# Side-chain mutations in a minibinder against a bacterial thioesterase

A phenylalanine on a strand of this bacterial thioesterase offered a binder two things at once: a backbone to pair with and an aromatic ring to rest against. All structures and binding outcomes described here came from computation, not measurement.

Target sequence: MWKTQITPRFSETDAKGHINNNVVPVWFAAGREAIFRLFSPDMDFTRVDLIVARIEVDFKAEIHCRTDVEVRTFIRKLGNSSVQIGHELWQDQHKVAEGTAIMVHFDYQTKQSSPLPDGIRSALQQHLLESTESNAQQQGHPDQDIKAEGLSHQLS

Starting binder sequence: SEVLRRIIIEAPLYQQLFQTPQEMLDKGNASGELTREQYEDRAKVLREHYKDRIEARKGKVRVTVRDN

Folding the sequences together gives this model.
Amino acid sequence: MWKTQITPRFSETDAKGHINNNVVPVWFAAGREAIFRLFSPDMDFTRVDLIVARIEVDFKAEIHCRTDVEVRTFIRKLGNSSVQIGHELWQDQHKVAEGTAIMVHFDYQTKQSSPLPDGIRSALQQHLLESTESNAQQQGHPDQDIKAEGLSHQLS
Amino acid sequence: SEVLRRIIIEAPLYQQLFQTPQEMLDKGNASGELTREQYEDRAKVLREHYKDRIEARKGKVRVTVRDN
Repeated sequence: MWKTQITPRFSETDAKGHINNNVVPVWFAAGREAIFRLFSPDMDFTRVDLIVARIEVDFKAEIHCRTDVEVRTFIRKLGNSSVQIGHELWQDQHKVAEGTAIMVHFDYQTKQSSPLPDGIRSALQQHLLESTESNAQQQGHPDQDIKAEGLSHQLS
Repeated sequence: SEVLRRIIIEAPLYQQLFQTPQEMLDKGNASGELTREQYEDRAKVLREHYKDRIEARKGKVRVTVRDN
């Protein structure tokens, strides 16, 4: 898991003093720099590219400019040519947003997706949330008794 | 609700909005990790790559917003 600290700017707030929604995808993109560096360690992007095919962002709470945020970046899944990246945004010990980015390894000479190189696949696997971390059994269950918010209820 | 808003963006062109490779070059130049010649050469080639990709993907961006 990669962690990136970001200091929000007042210029990034809306009229109500909350961080504009369009800022979060930019912060998540900053969290992906480490992945681009794996594919292009010398920052020579002429031979290999990563295409961002899809981005999803779930906003869970308002985000304020008064405290720093932490972007957490990890690998959810590796395909033959694709990398499914997970993101979390944390502020004041709360997950205020989360997201997914799907990146595709692309070869501009053949104009096709291409397999993840074995060395890069192995490096990315070290950041898999579920397969590289211990699933240390906690006692009792991982009872996710949900405390879903309750229901609630109303949809907004 | 647990999710207040969801944004879904489908397009190759979003590399431009997040311009991660260009930002990496700019940081490498400012920190001295890249020489000025390396920065200028790589930034020029990157701009040419983006120009071609923008034209090839124009009109394929889809954005979906769902409020909860």

The 68-residue binder ran its first strand alongside that residue, target F59, while its helices covered target F36 and a neighbouring loop. Each trial mutated the baseline, meaning the best design so far, and was compared with it.

## Trial 1: Y14H

Binder Y14, in the first helix, had no stable target contact. Histidine there made a far poorer predicted binder, with no reliable pose. The contacts did not explain the loss.

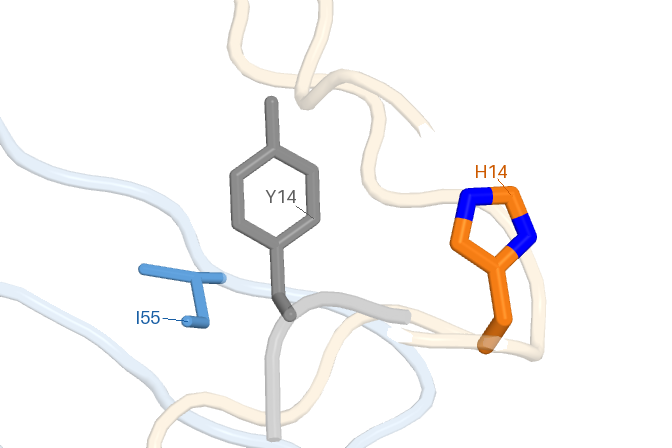
Y14H overlaid on the baseline pose near target I55, with the old side chain gray, the new one orange and the target blue. Dashes in these pictures mark polar contacts in a single prediction; a bond that most other predictions lack is treated as absent in the text.

## Trial 2: T20I and L34K

Binder T20, in the first helix, lay against target E33 and F36, and loop residue L34 against target M43. The modelled interface deteriorated sharply. The variant could not be placed confidently; crowding by isoleucine or the loss of a nonpolar leucine contact might have been responsible.

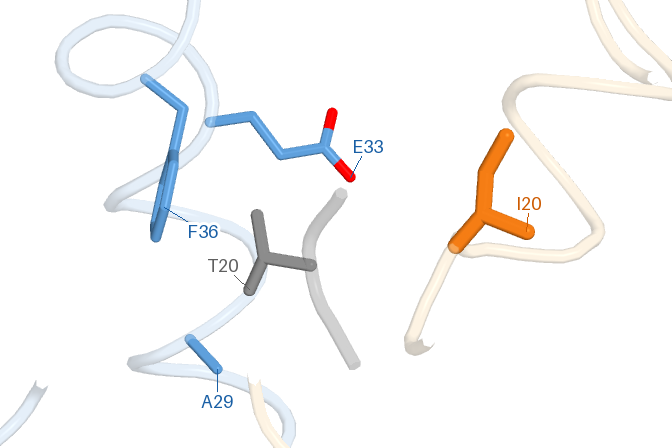
T20I overlaid on the baseline pose, with target A29, E33 and F36.

## Trial 3: E10S and L46M

On the binder's first strand, E10 formed a salt bridge with target R54, while L46 in the second helix grazed target F45. This pair gave a poorer predicted binder. Its pose was uncertain. Serine cannot keep the salt bridge, a plausible cost, but neither mutation was tested alone.

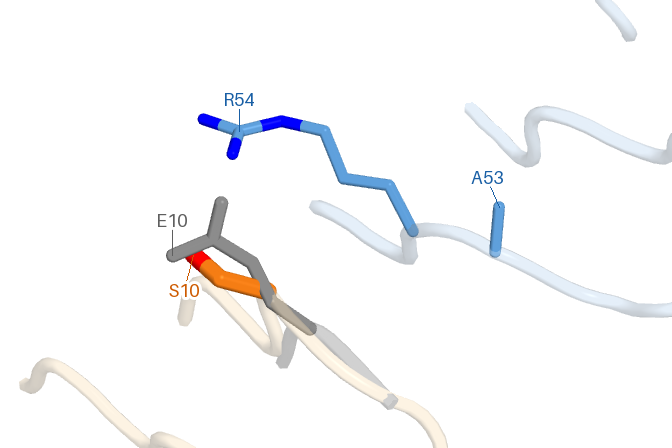
E10S overlaid on the baseline pose, with target A53 and R54.

## Trial 4: E23A and R57E

Neither binder E23, in the first helix, nor R57, in the second, touched the target consistently. The modelled interface improved, and both mutations entered the baseline. The pose shifted, with A23 brushing target E33 and E57 still lacking a partner. Removing an acid near target E33 may have eased repulsion, though the two effects could not be separated.

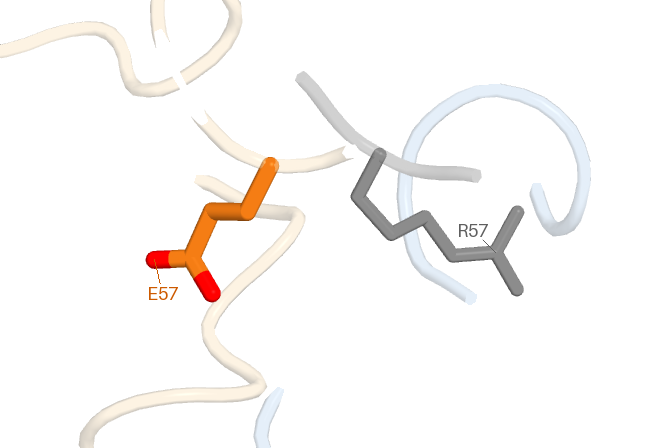
R57E, with no target residue near enough to draw.

## Trial 5: Q15L

Binder Q15 sat in the first helix without a lasting target contact. Leucine produced a better predicted binder and was kept. It found no steady partner either, but binder Y14 now met target Y108, and binder L17 met target V52. Leucine may have helped indirectly by settling the helix.

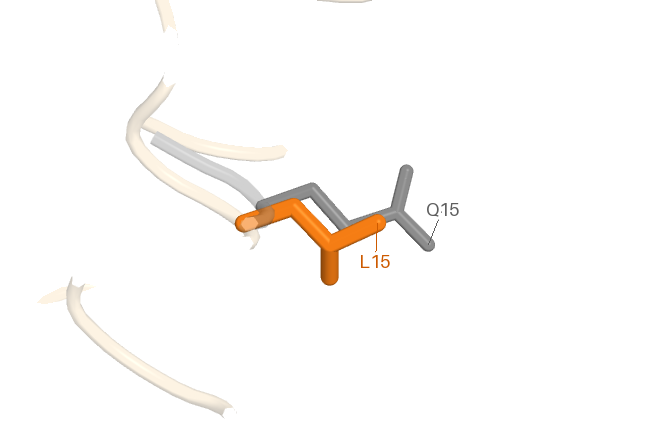
Q15L, with no target residue within drawing range.

## Trial 6: Y14N

In the new baseline, binder Y14 leaned on target Y108. With asparagine, the modelled interface deteriorated, despite a new hydrogen bond to that tyrosine. Since histidine had also fared badly, the position probably benefited from tyrosine's larger aromatic surface.

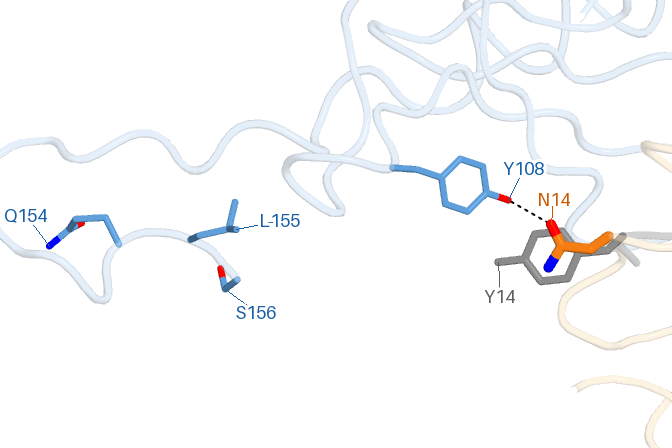
Y14N with target Y108, Q154, L155 and S156.

## Trial 7: L4M

Binder L4, on the first strand, paired its backbone with target F59 and packed against target K60 and A61. The methionine variant was a better predicted binder and became the baseline. Its contacts were the same, so any snugger fit by the flexible side chain remained conjecture.

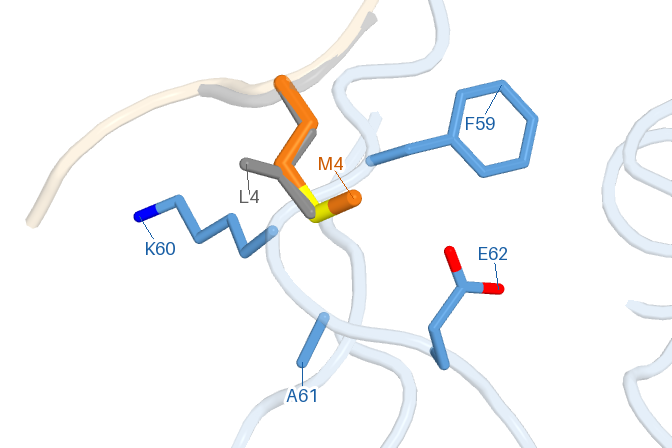
L4M with target F59, K60, A61 and E62.

## Trial 8: I8T

Further along that strand, binder I8 rested on target E56. Threonine made the modelled interface deteriorate greatly. It only skimmed target R54, I55 and E56, while binder R42 lost target M43 and binder Y50 lost target Y108. Both amino acids suit strands, so isoleucine's nonpolar bulk was probably what mattered.

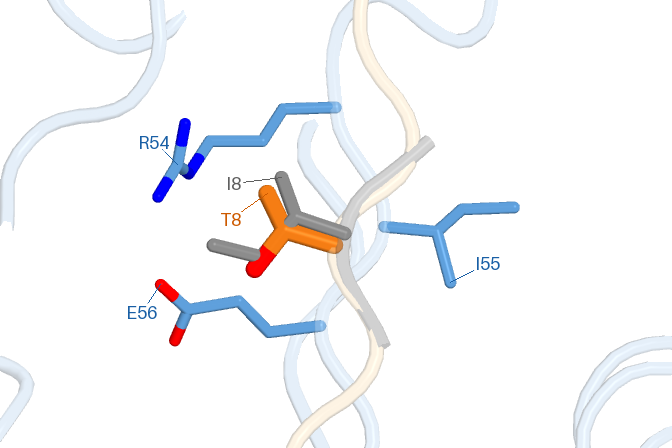
I8T with target R54, I55 and E56.

## Trial 9: A23S and K27R

Both first-helix positions faced target E33, A23 with a light touch and K27 with a salt bridge. The result was a much poorer predicted binder. Serine and arginine preserved those interactions, leaving the drop unexplained.

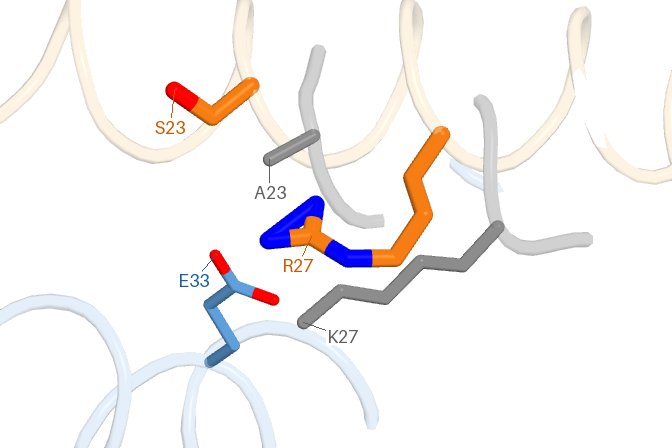
K27R and A23S with target E33.

## Trial 10: A11K and L13V

Binder loop residues A11 and L13 made backbone hydrogen bonds to target A53 and V52, respectively, and L13 nestled against target V52 and I55. The modelled interface deteriorated badly. K11 kept its backbone bond, but V13 lost its own and touched target I51 instead. Binder P12 took up target V52, A53 and I55, and the contacts gained with Q15L disappeared. Either mutation could have reshaped the loop.

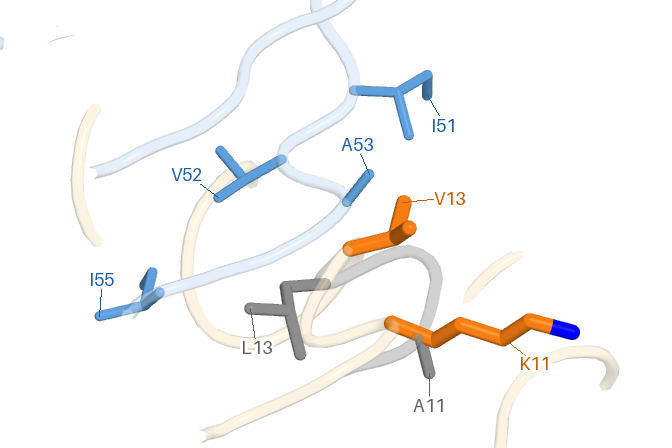
L13V and A11K with target I51, V52, A53 and I55.

## Trial 11: R42E

From the second helix, binder R42 hydrogen-bonded to the backbone of target D42 and lay against target M43 and D44. Reversing its charge yielded a far poorer predicted binder. No dependable pose emerged. Glutamate cannot donate that hydrogen bond and was probably repelled by the acidic loop.

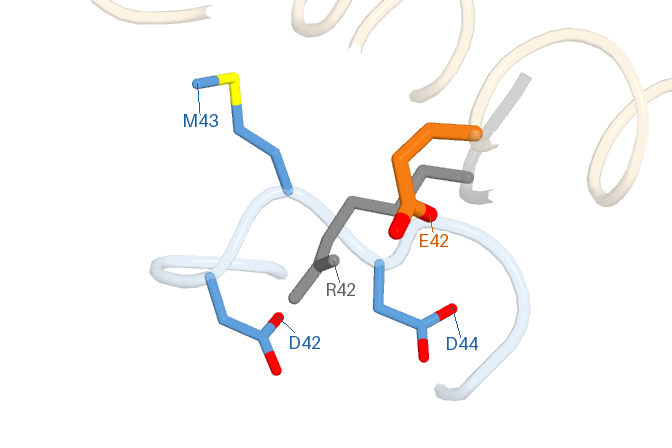
R42E overlaid on the baseline pose, with target D42, M43 and D44.

## Trial 12: M4I and R53V

Binder M4 contacted target F59, K60 and A61, while R53 in the second helix touched target Y108. A large deterioration of the modelled interface followed. Both replacements kept those partners, yet the backbone bonds of binder A11 and L13 were lost, and binder L17 left target F36. Valine's poor fit to helices might have contributed, but its effect was not isolated.

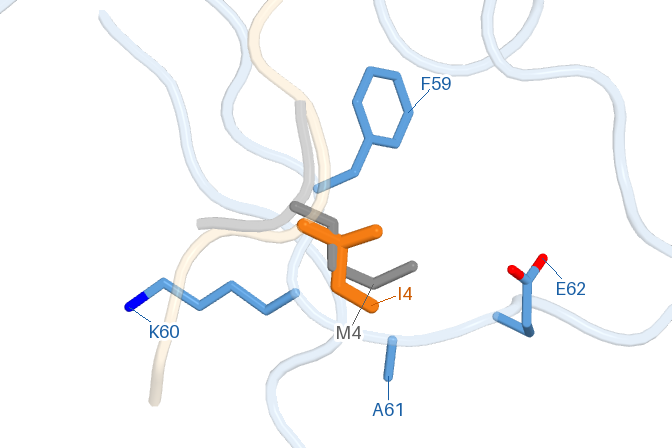
M4I with target F59, K60, A61 and E62.

## Trial 13: R6F

Binder R6, on the first strand, formed a salt bridge with target D58. With phenylalanine, the design was a much poorer predicted binder. In a shifted pose, F6 packed against target P25 and F59 and paired with the backbone of target V57, while binder R5 lost its hydrogen bond to target N21. Without the charge pair, the strand may have slipped out of register.

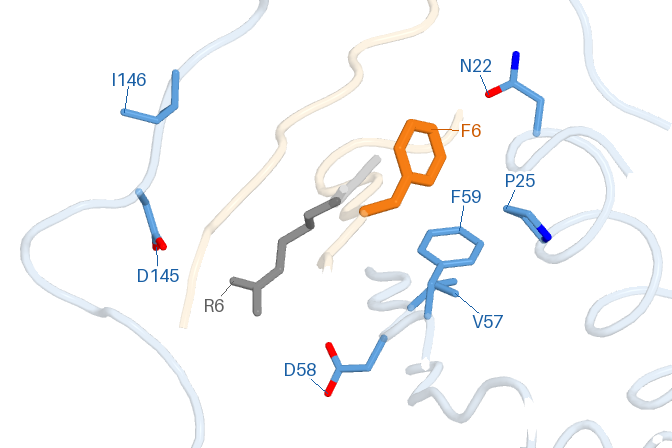
R6F with target residues including P25, V57, D58 and F59.

## Trial 14: R5Y and R42D

Binder R5, on the first strand, hydrogen-bonded to target N21 and both paired with and packed against target F59; binder R42 held the target's acidic loop. The modelled interface deteriorated severely, leaving no trustworthy pose. Aspartate plausibly met the same repulsion as glutamate in R42E, while the share due to R5Y was unknown.

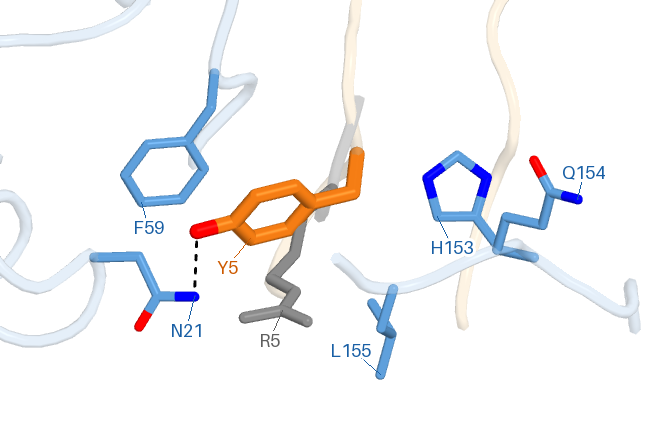
R5Y with target residues including N21 and F59.

## Trial 15: R6P

Proline replaced binder R6, the salt-bridge partner of target D58. A far poorer predicted binder resulted. The pose moved, P6 scarcely reached target D58, and binder M4 lost its backbone bond to target F59. Besides removing the charge, proline's rigid ring probably distorted the strand.

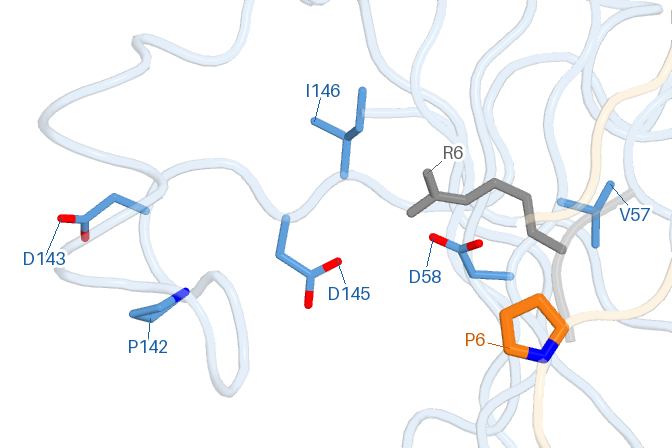
R6P with target residues including V57 and D58.

## Trial 16: R66D

Binder R66, on the second strand, had no persistent target contact. The modelled interface deteriorated steeply with aspartate. D66 also lacked a partner, and although binder R53 gained a salt bridge to target D49, binder L13, L17 and Y50 each lost a contact. The effect was presumably indirect, through fold or overall charge.

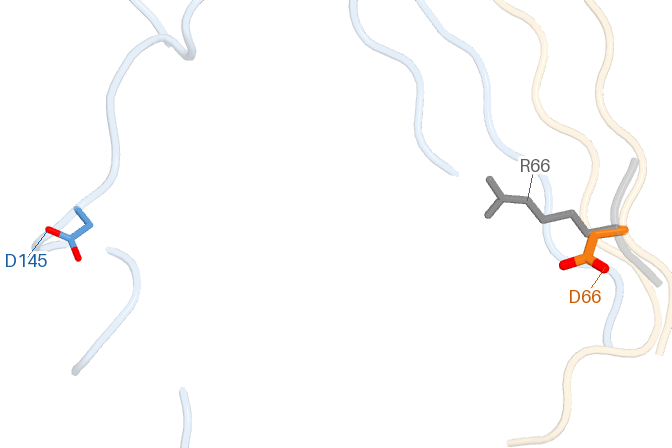
R66D with target D145.

## Trial 17: R6E

This mutation reversed the charge of binder R6, which paired with target D58. The variant was a much poorer predicted binder. E6 held no steady contact, and binder R5, I8 and E10 lost interactions with target N21, E56 and R54. Repulsion was likely, and all three replacements here had forfeited the salt bridge.

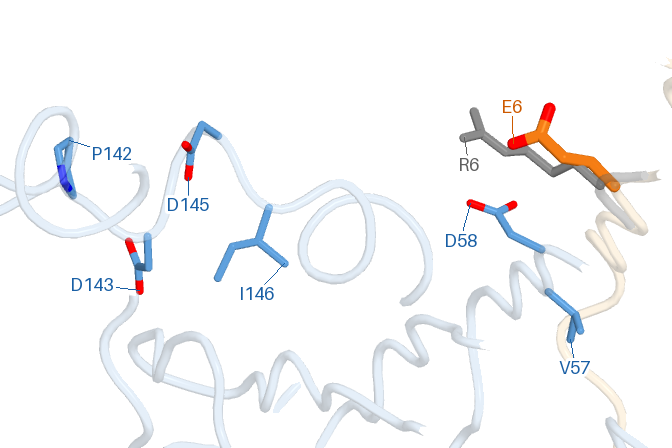
R6E with target residues including V57 and D58.

## L4M, Q15L, E23A and R57E together

The best design overall came from trial 7. It carried these four mutations and was a far better predicted binder than the start, with a confidently modelled interface.

Final binder sequence: SEVMRRIIIEAPLYLQLFQTPQAMLDKGNASGELTREQYEDRAKVLREHYKDRIEAEKGKVRVTVRDN

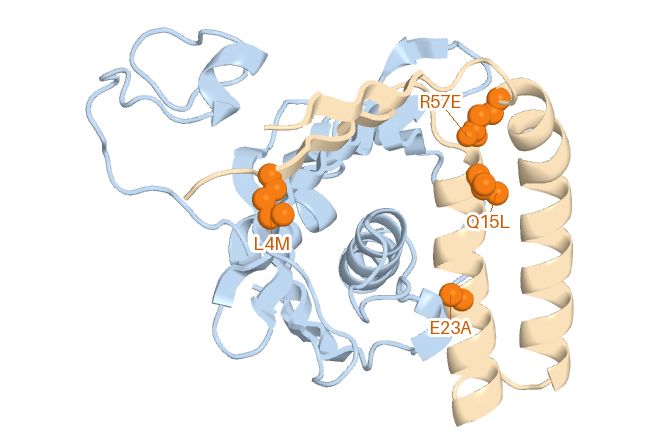
The final complex, with the target pale blue, the binder pale orange and side chains that differ from the start as orange spheres.

The predictions favored a binder strand and loop that paired with the backbone of target V52, A53, I55, V57 and F59. Along this stretch, the best binder used methionine at position 4, nonpolar bulk at I8 and L13, a hydrogen bond from R5 to target N21, and complementary charges: R6 for target D58 and E10 for target R54.

In the helices, binder L17, P21, M24 and L25 covered the nonpolar surface around target F36 and F45, aromatic Y14 met target Y108, K27 paired with target E33, and R42 engaged the acidic loop. Single mutations supported the choices at binder positions 4, 6, 8, 14 and 42, plus leucine at 15, outside the interface; the rest relied on paired mutations or contacts alone.

The predictions disfavored acids at binder positions 6, 42 and 66, proline or phenylalanine at 6, and smaller polar side chains at 8 and 14.